# Fitting a minibinder to a nuclear transport factor 2 family protein

A surface that mixes hydrocarbon with charge poses a chemical problem: a binder must cover the nonpolar groups without cutting charged ones off from water or a partner. The site here, formed by helices and strands of a nuclear transport factor 2 family protein from Litorivivens sp., is such a surface.

Target sequence: MDIIALFKAYAEAFELTYEDDDWSRLEPHFAPQACYLPGNGQTLNGREKVIAYLRDNVNKIDRRFDSRAPSLVDAAITDNQFKLTWRAEYKKEGLPDLVIGGLEIATFEDGRIVHLEDIYEPEVVAGFEWWMSEYGDRLV

Starting minibinder, 63 residues: RRRFFRQFLEQFADMLRRLIADVDDPEERRRIMEDFMELILIFARRRGGFDEDELEEFFREFL

Modelled complex:
């Protein structure tokens, strides 16, 4: 099974889902017992909880900006894991740009994600929290 | 702008070389390259400003 092809299919589905809010599109990409570690100390167990968390996070953060521009910074494969270093620029008229990035590790079994993990450097987390404390009330 | 785009392409070439470094099968190397190119296009389409034909030509000539 081609790990890059599997992650590519997931990434494409996510971008389409972001545009039309059809989160059921993500279901076939996750194993029923998939686990997600979003990088804040939480653990989400089960495909339904993983997808609900992704949806809720997009709604409370990403959709409050005028635009989101993701970038691939680096990619690596180790066994059945795809590792993506990513960056995203968020824009809101009248506010400074918010730039965040991190490492996402997707572990595949039987063509589906069984483990998804997001890792952020402490300075990225602090910068996000500072930005939200300064400007978050001005996001609509 | 053309200079930034070429530097960007060289970064992708370096990633690809690492992804296929331990892959001996020519058919598998080709599959990885094609899938990696398609993954990059997902991000490039979202950002805009990239010439998709030029990007595809760059990867075609990588081999």
């Amino acid at each position: 099974m081609d790990i890059i092809a599997l992650f590519k299919a997931y990434a494409e589905a996510f971008e389409l889902t972001y545009e039309d809010d059809d989160w059921s599109r993500l279901e076939p990409h996750f194993a029923p017992q998939a686990c997600y570690l979003p990088g804040n100390g939480q653990t989400l167990n089960g495909r339904e909880k993983v997808i609900a968390y992704l949806r809720d996070n997009v709604n409370k953060i990403d959709r409050r900006f005028d635009s989101r521009a993701p970038s691939l910074v680096d990619a690596a494969i180790t066994d059945n894991q795809f590792k993506l270093t990513w960056r995203a620029e968020y824009k809101k008229e009248g506010l400074p740009d918010l730039v965040i990035g991190g490492l996402e590790i997707a572990t595949f079994e039987d063509g589906r994600i069984v483990h998804l993990e997001d890792i952020y450097e402490p300075e990225v987390v602090a910068g996000f929290e500072w930005w939200m404390s300064e400007y978050g009330d001005r996001l609509v | 702008r053309r200079r930034f785009f070429r530097q960007f392409l060289e970064q992708f070439a370096d990633m690809l070389r690492r992804l296929i470094a331990d892959v001996d099968d020519p058919e598998e190397r080709r599959r990885i390259m094609e899938d990696f190119m398609e993954l990059i296009l997902i991000f490039a389409r979202r950002r805009g400003g990239f010439d998709e034909d030029e990007l595809e030509e760059f990867f075609r000539e990588f081999l």

All structures and binding outcomes here are computed predictions, not measurements. Each mutant is made from, and compared with, the current lead, meaning the best design so far. Changes are always to the binder.

## 1. Met15Ile

What does a branched side chain do at position 15 of helix 1?

Predicted affinity rises, and Met15Ile is kept. Methionine lies against the target's Leu72, Val73 and Asp74, whereas isoleucine meets Ala75. Binder Phe36 also gains contact with target Leu72, and binder Asp35 forms a salt bridge with target Lys8, suggesting that helix 2 sits better.

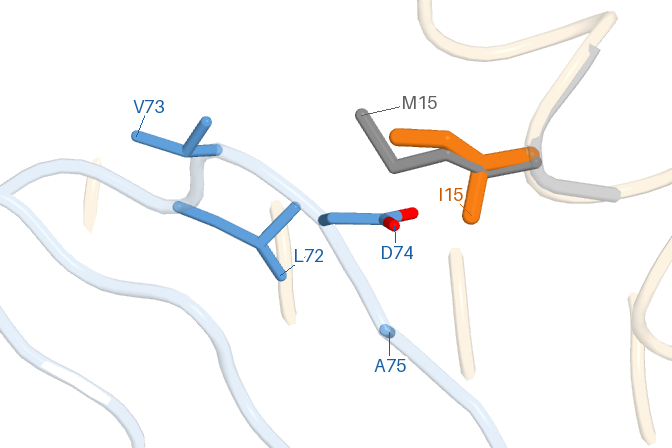
Met15Ile, with the old side chain gray, the new one orange, and target Leu72, Val73, Asp74 and Ala75 blue. Here and below, any dashes link polar atoms that lie close in one sampled model; the text goes by what most predictions agree on, which may be fewer bonds.

## 2. Phe12Leu + Arg18Tyr

What if helix 1 loses an aromatic ring at one position and gains one at another?

This mutant is predicted to bind far more weakly. In the current lead, Phe12 grazes target Leu72 and Arg18 pairs with target Asp74. The mutant cannot be placed reliably; losing the salt bridge is a plausible cause, but neither change is tested alone.

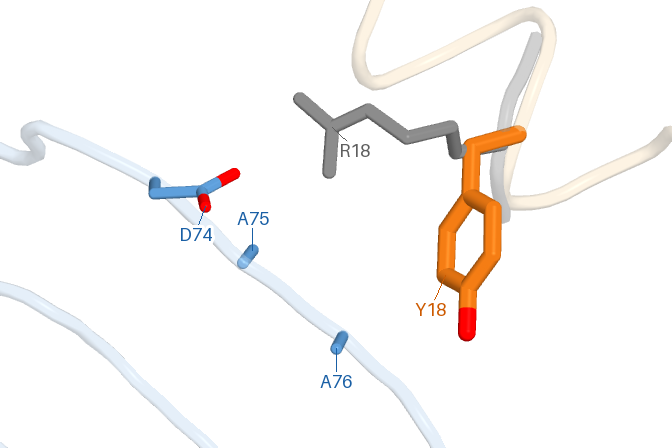
Arg18Tyr beside target Asp74, Ala75 and Ala76.

## 3. Asp35Asn + Leu39Ala

How does helix 2 respond to losing a charge and shortening a side chain?

Predicted affinity falls steeply, and no dependable complex emerges. Asparagine cannot reproduce the Asp35 salt bridge to target Lys8. Alanine is probably too short to replace Leu39, which nestles among target Phe7, Lys8, Leu72 and Phe82. Either loss could matter.

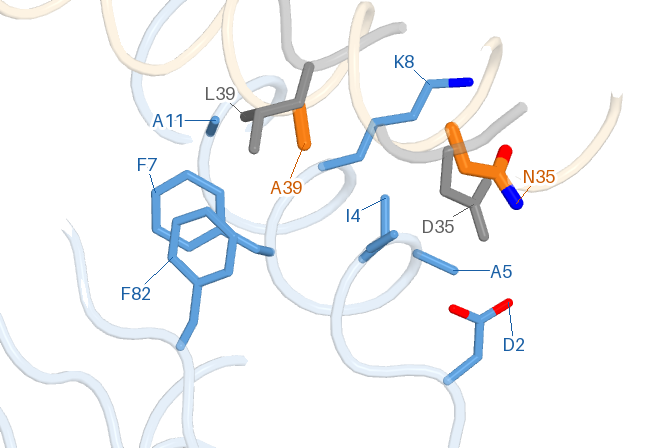
Asp35Asn + Leu39Ala with target Ile4, Ala5, Phe7, Lys8 and Phe82.

## 4. Leu39Asn

What does a polar residue of similar size do at position 39?

It is predicted to be strongly deleterious, leaving the binding arrangement uncertain. This single change implicates Leu39 directly: an amide probably gives up water without finding hydrogen-bond partners among the target's nonpolar side chains.

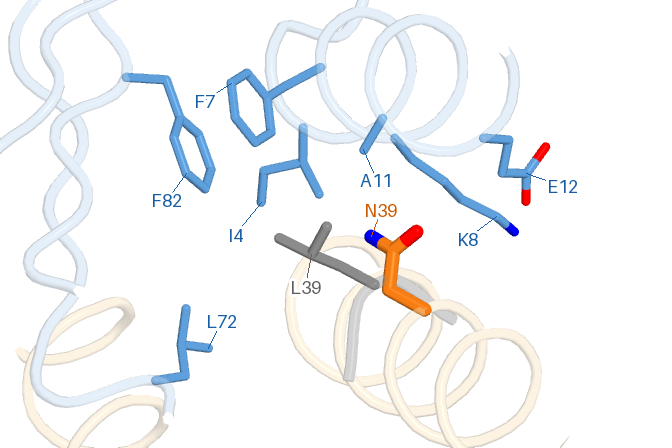
Leu39Asn among target Phe7, Lys8, Leu72 and Phe82.

## 5. Arg31Gly + Glu38Asp

What follows from removing an arginine and shortening an acid in helix 2?

The pair is predicted to be neutral and is not kept. The Arg31 salt bridge to target Asp2 disappears, and binder Leu39 loses contact with target Lys8. Asp38, however, pairs with that lysine as glutamate does.

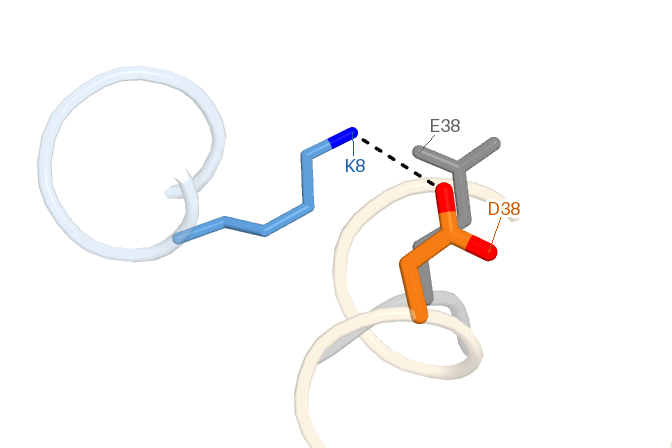
Glu38Asp beside target Lys8.

## 6. Glu38Asp + Ala44Asn

What if the shorter acid comes with an amide late in helix 2?

The mutant is predicted to bind more tightly and becomes the current lead. Asp38 retains the salt bridge to target Lys8. Where alanine has no lasting contact, Asn44 touches target Ser71 and hydrogen-bonds to the backbone of Leu72. Binder Phe43 also reaches target Ala11. The asparagine is a plausible source of the gain, though it is never tested alone.

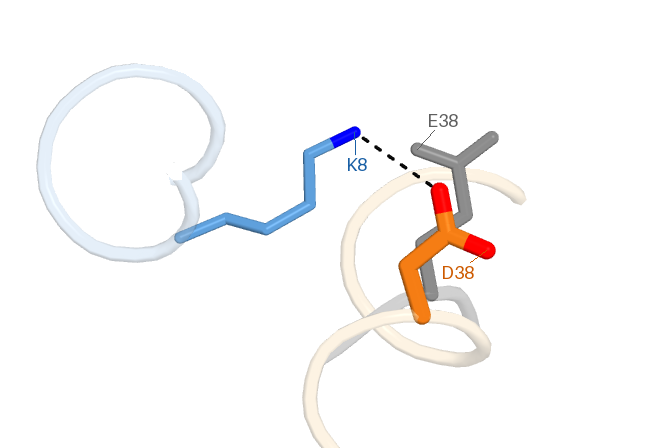
Glu38Asp with the target's Lys8.

## 7. Leu19Phe

How does an aromatic ring fare at position 19 of helix 1?

Predicted affinity holds steady, so leucine stays. Phenylalanine adds target Ile4 and Ala75 to the existing contacts with Ala76 and Ile77. Losses elsewhere may cancel this: binder Asp35 and Phe36 leave target Ile4, and binder Leu39 leaves target Leu72.

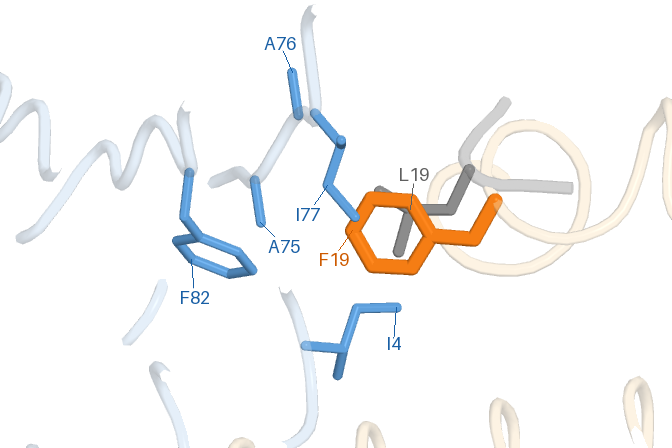
Leu19Phe with target Ile4, Ala75, Ala76 and Ile77.

## 8. Leu39Ser + Phe43Trp

What happens when one helix 2 side chain shrinks and another grows?

The pair is predicted to impair binding severely, with no trustworthy placement. In the current lead, Phe43 touches target Phe7, Ala11, Ser71, Leu72 and Leu84. Tryptophan might crowd them, but exchanging Leu39 for a small polar residue could suffice to explain the result.

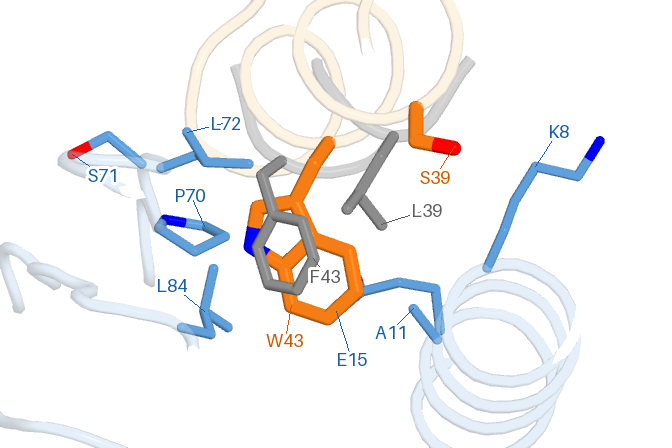
Leu39Ser + Phe43Trp overlaid on the earlier design's pose, near target Lys8, Ala11, Leu72 and Leu84.

## 9. Leu19His + Leu39Gln

What if a leucine in each of the first two helices turns polar?

Predicted affinity drops sharply, and the binder's position is unresolved. Both leucines cover nonpolar surface, Leu19 at target Ala76 and Ile77, and Leu39 around target Phe7 and Phe82. Polar groups probably suit these patches poorly, though their separate effects are unknown.

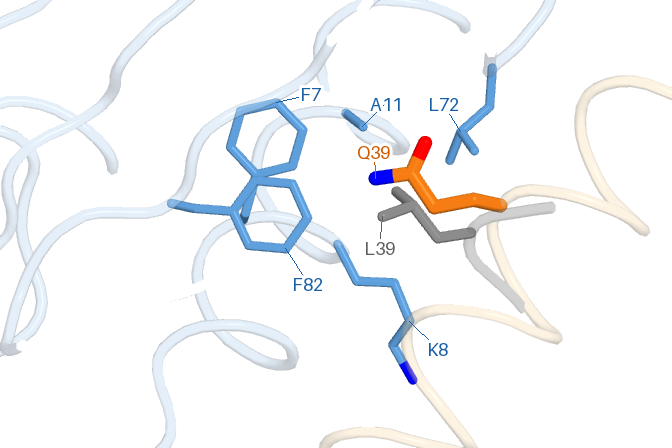
Leu39Gln superimposed on the earlier design's pose, with target Phe7, Leu72 and Phe82.

## 10. Arg18Lys + Arg47Lys

Does it matter which side chain carries a positive charge?

These swaps are predicted to be neutral, and both arginines stay. Lys18 preserves the salt bridge to target Asp74 and adds a hydrogen bond to the Ala75 backbone. In the loop after helix 2, Lys47 loses arginine's contact with target Ser71 and sits near the like-charged target Arg87. The effects may offset each other.

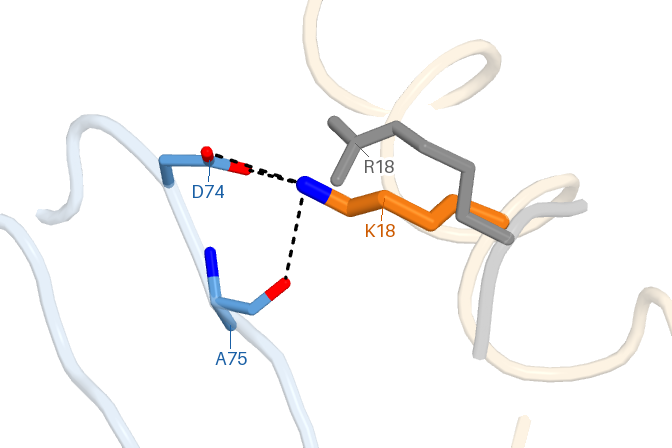
Arg18Lys beside target Asp74 and Ala75.

## 11. Gln11Met

What comes of replacing a helix 1 amide with a thioether?

Predicted binding is essentially unchanged, and glutamine remains. Its hydrogen bond to the backbone of target Val73 is lost, and methionine finds no stable contact. That bond apparently adds little, perhaps because water can substitute.

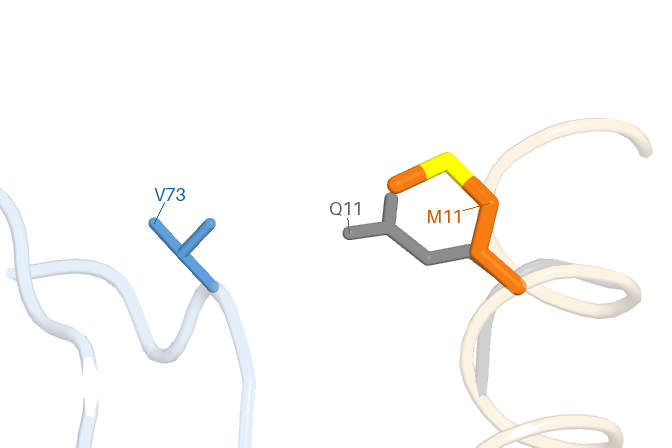
Gln11Met near target Val73.

## 12. Leu19Trp + Phe43His

How do nitrogen-containing rings fare at positions 19 and 43?

The mutant is predicted to bind much more weakly. Trp19 keeps target Ile77 and trades Ala76 for Ile4, Ala75 and Phe82. His43 gains a backbone-to-backbone hydrogen bond with target Ser71 but loses Phe7 and Ala11. Other contacts shift too, with binder Leu39 leaving target Leu72. Bulk at 19, polarity at 43, or both may be responsible.

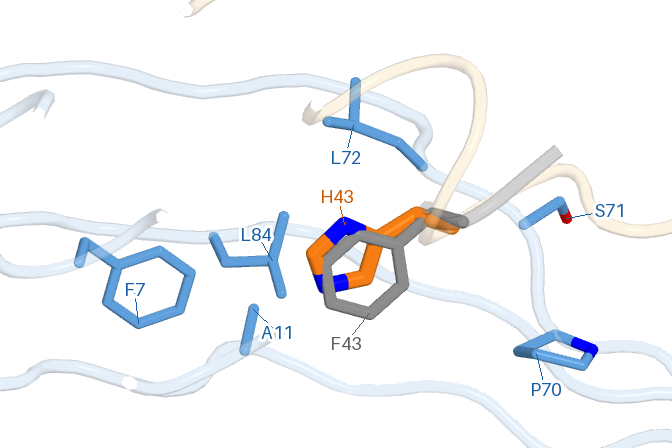
Phe43His with target Phe7, Ala11, Ser71, Leu72 and Leu84.

## 13. Phe43Tyr

What does adding a hydroxyl to the ring at 43 do?

Predicted affinity stays about level, so the change is set aside. Tyrosine keeps phenylalanine's contacts, adding target Pro70 and a backbone-to-backbone hydrogen bond with Ser71. Extra contacts need not bring a predicted gain.

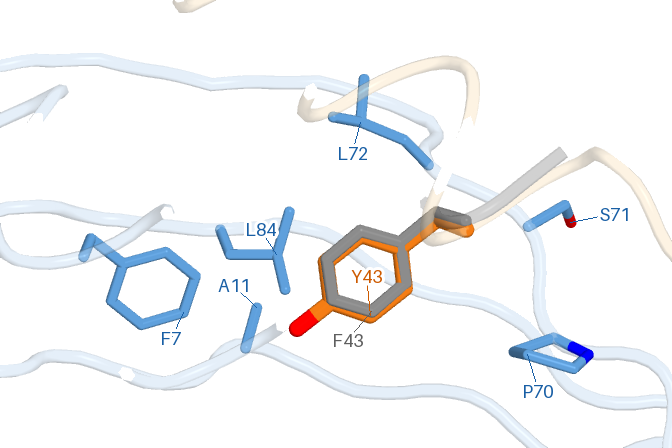
Phe43Tyr with target Phe7, Pro70, Ser71, Leu72 and Leu84.

## 14. Leu39Lys

How does a long, charged side chain fare at position 39?

It is predicted to be highly deleterious, and no reliable bound structure results. Lysine would bring charge into leucine's nonpolar niche beside target Lys8, probably incurring both a desolvation cost and repulsion.

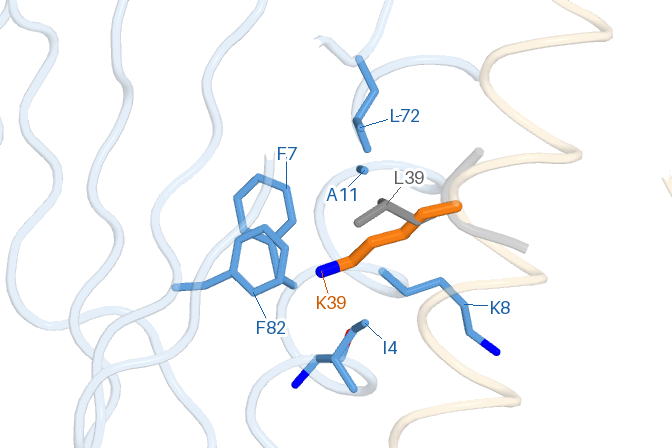
Leu39Lys placed on the earlier design's pose, among target Phe7, Lys8, Leu72 and Phe82.

## 15. Leu39Pro + Phe43Tyr

What if tyrosine at 43 is joined by proline at 39?

Predicted affinity falls a long way, and the complex is poorly defined. Tyrosine alone is predicted to be neutral, which points to proline. It removes leucine's reach toward target Phe7 and Phe82 and, lacking a backbone NH, may distort helix 2.

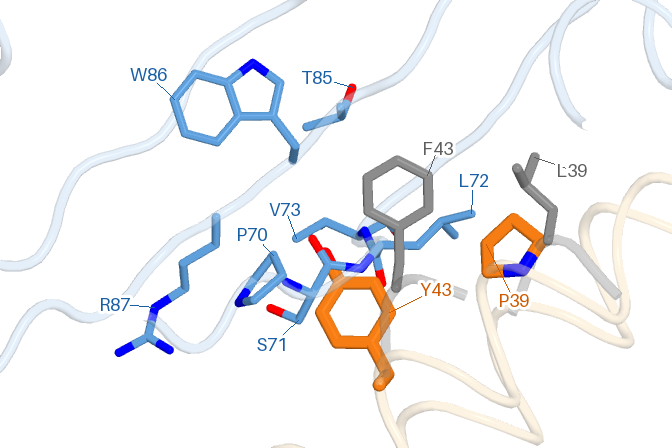
Leu39Pro + Phe43Tyr laid over the earlier design's pose, near target Pro70, Ser71, Leu72 and Trp86.

## 16. Phe43Ile + Glu61Ala

What happens when position 43 turns aliphatic and helix 3 loses an acid?

The pair is predicted to improve binding, and both changes are kept. Ile43 retains target Ser71, Leu72 and Leu84, gains Pro70, and gives up Phe7 and Ala11. Binder Leu39 loses target Lys8, and position 61 has no persistent target contact before or after. Isoleucine may fit the strands better, but the changes are not tested separately.

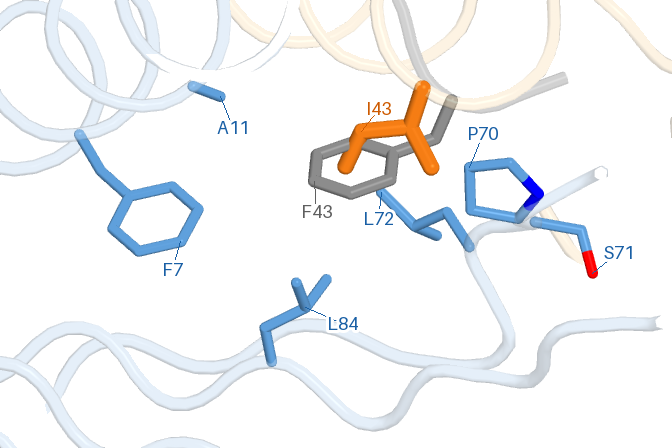
Phe43Ile with target Phe7, Ala11, Pro70, Ser71, Leu72 and Leu84.

## 17. Glu27Ala

What does removing an acid early in helix 2 do?

The change is predicted to be neutral and is not adopted. Neither residue makes lasting contact with the target. Binder Arg47 comes near target Arg87, with no evident cost.

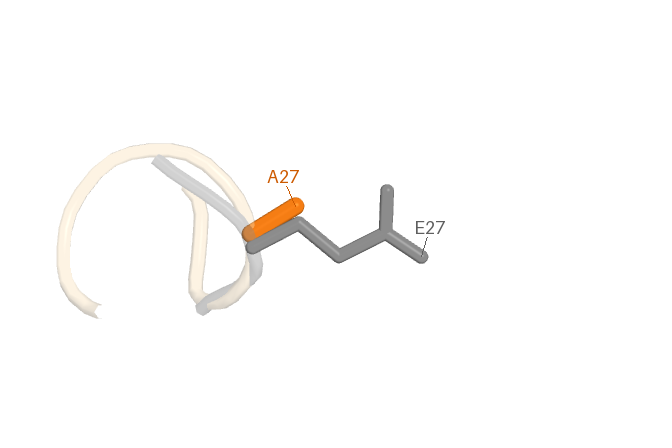
Glu27Ala, with no target residue close enough to be drawn.

## What this target wants from a binder

The best design is mutant 16, carrying Met15Ile + Glu38Asp + Phe43Ile + Ala44Asn + Glu61Ala. It is predicted to bind far more tightly than the starting design, with a confidently modelled interface.

Final sequence: RRRFFRQFLEQFADILRRLIADVDDPEERRRIMEDFMDLILIINRRRGGFDEDELEEFFRAFL

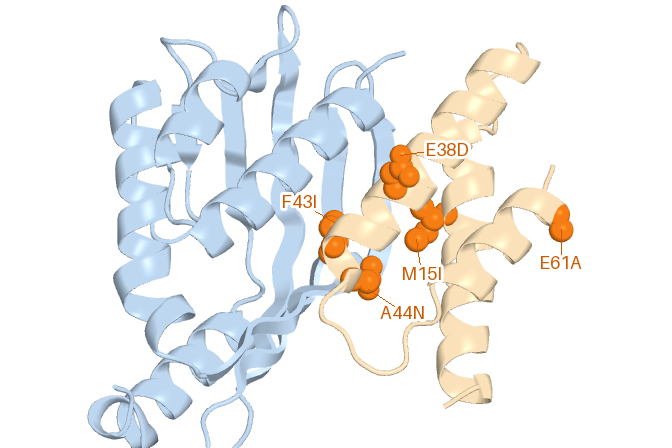
The final complex, with the target pale blue, the binder pale orange, and side chains that differ from the start as orange spheres.

Above all, the predictions favor leucine at binder position 39, against target Phe7, Leu72 and Phe82. Around it they favor nonpolar side chains: isoleucine at 15, leucine or phenylalanine at 19, and isoleucine at 43 (tested only with Glu61Ala), where phenylalanine and tyrosine also serve. Binder Phe12, Phe36 and Ile42 add further packing.

Among polar contacts, the favored design has a positive charge at 18 for target Asp74, acids at 35 and 38 for target Lys8, and asparagine at 44 against target Ser71. Binder Arg46, never varied, pairs with target Glu15 and Glu19.

The predictions argue against small, polar, charged or proline residues at 39, and against the combinations Phe12Leu + Arg18Tyr and Leu19Trp + Phe43His.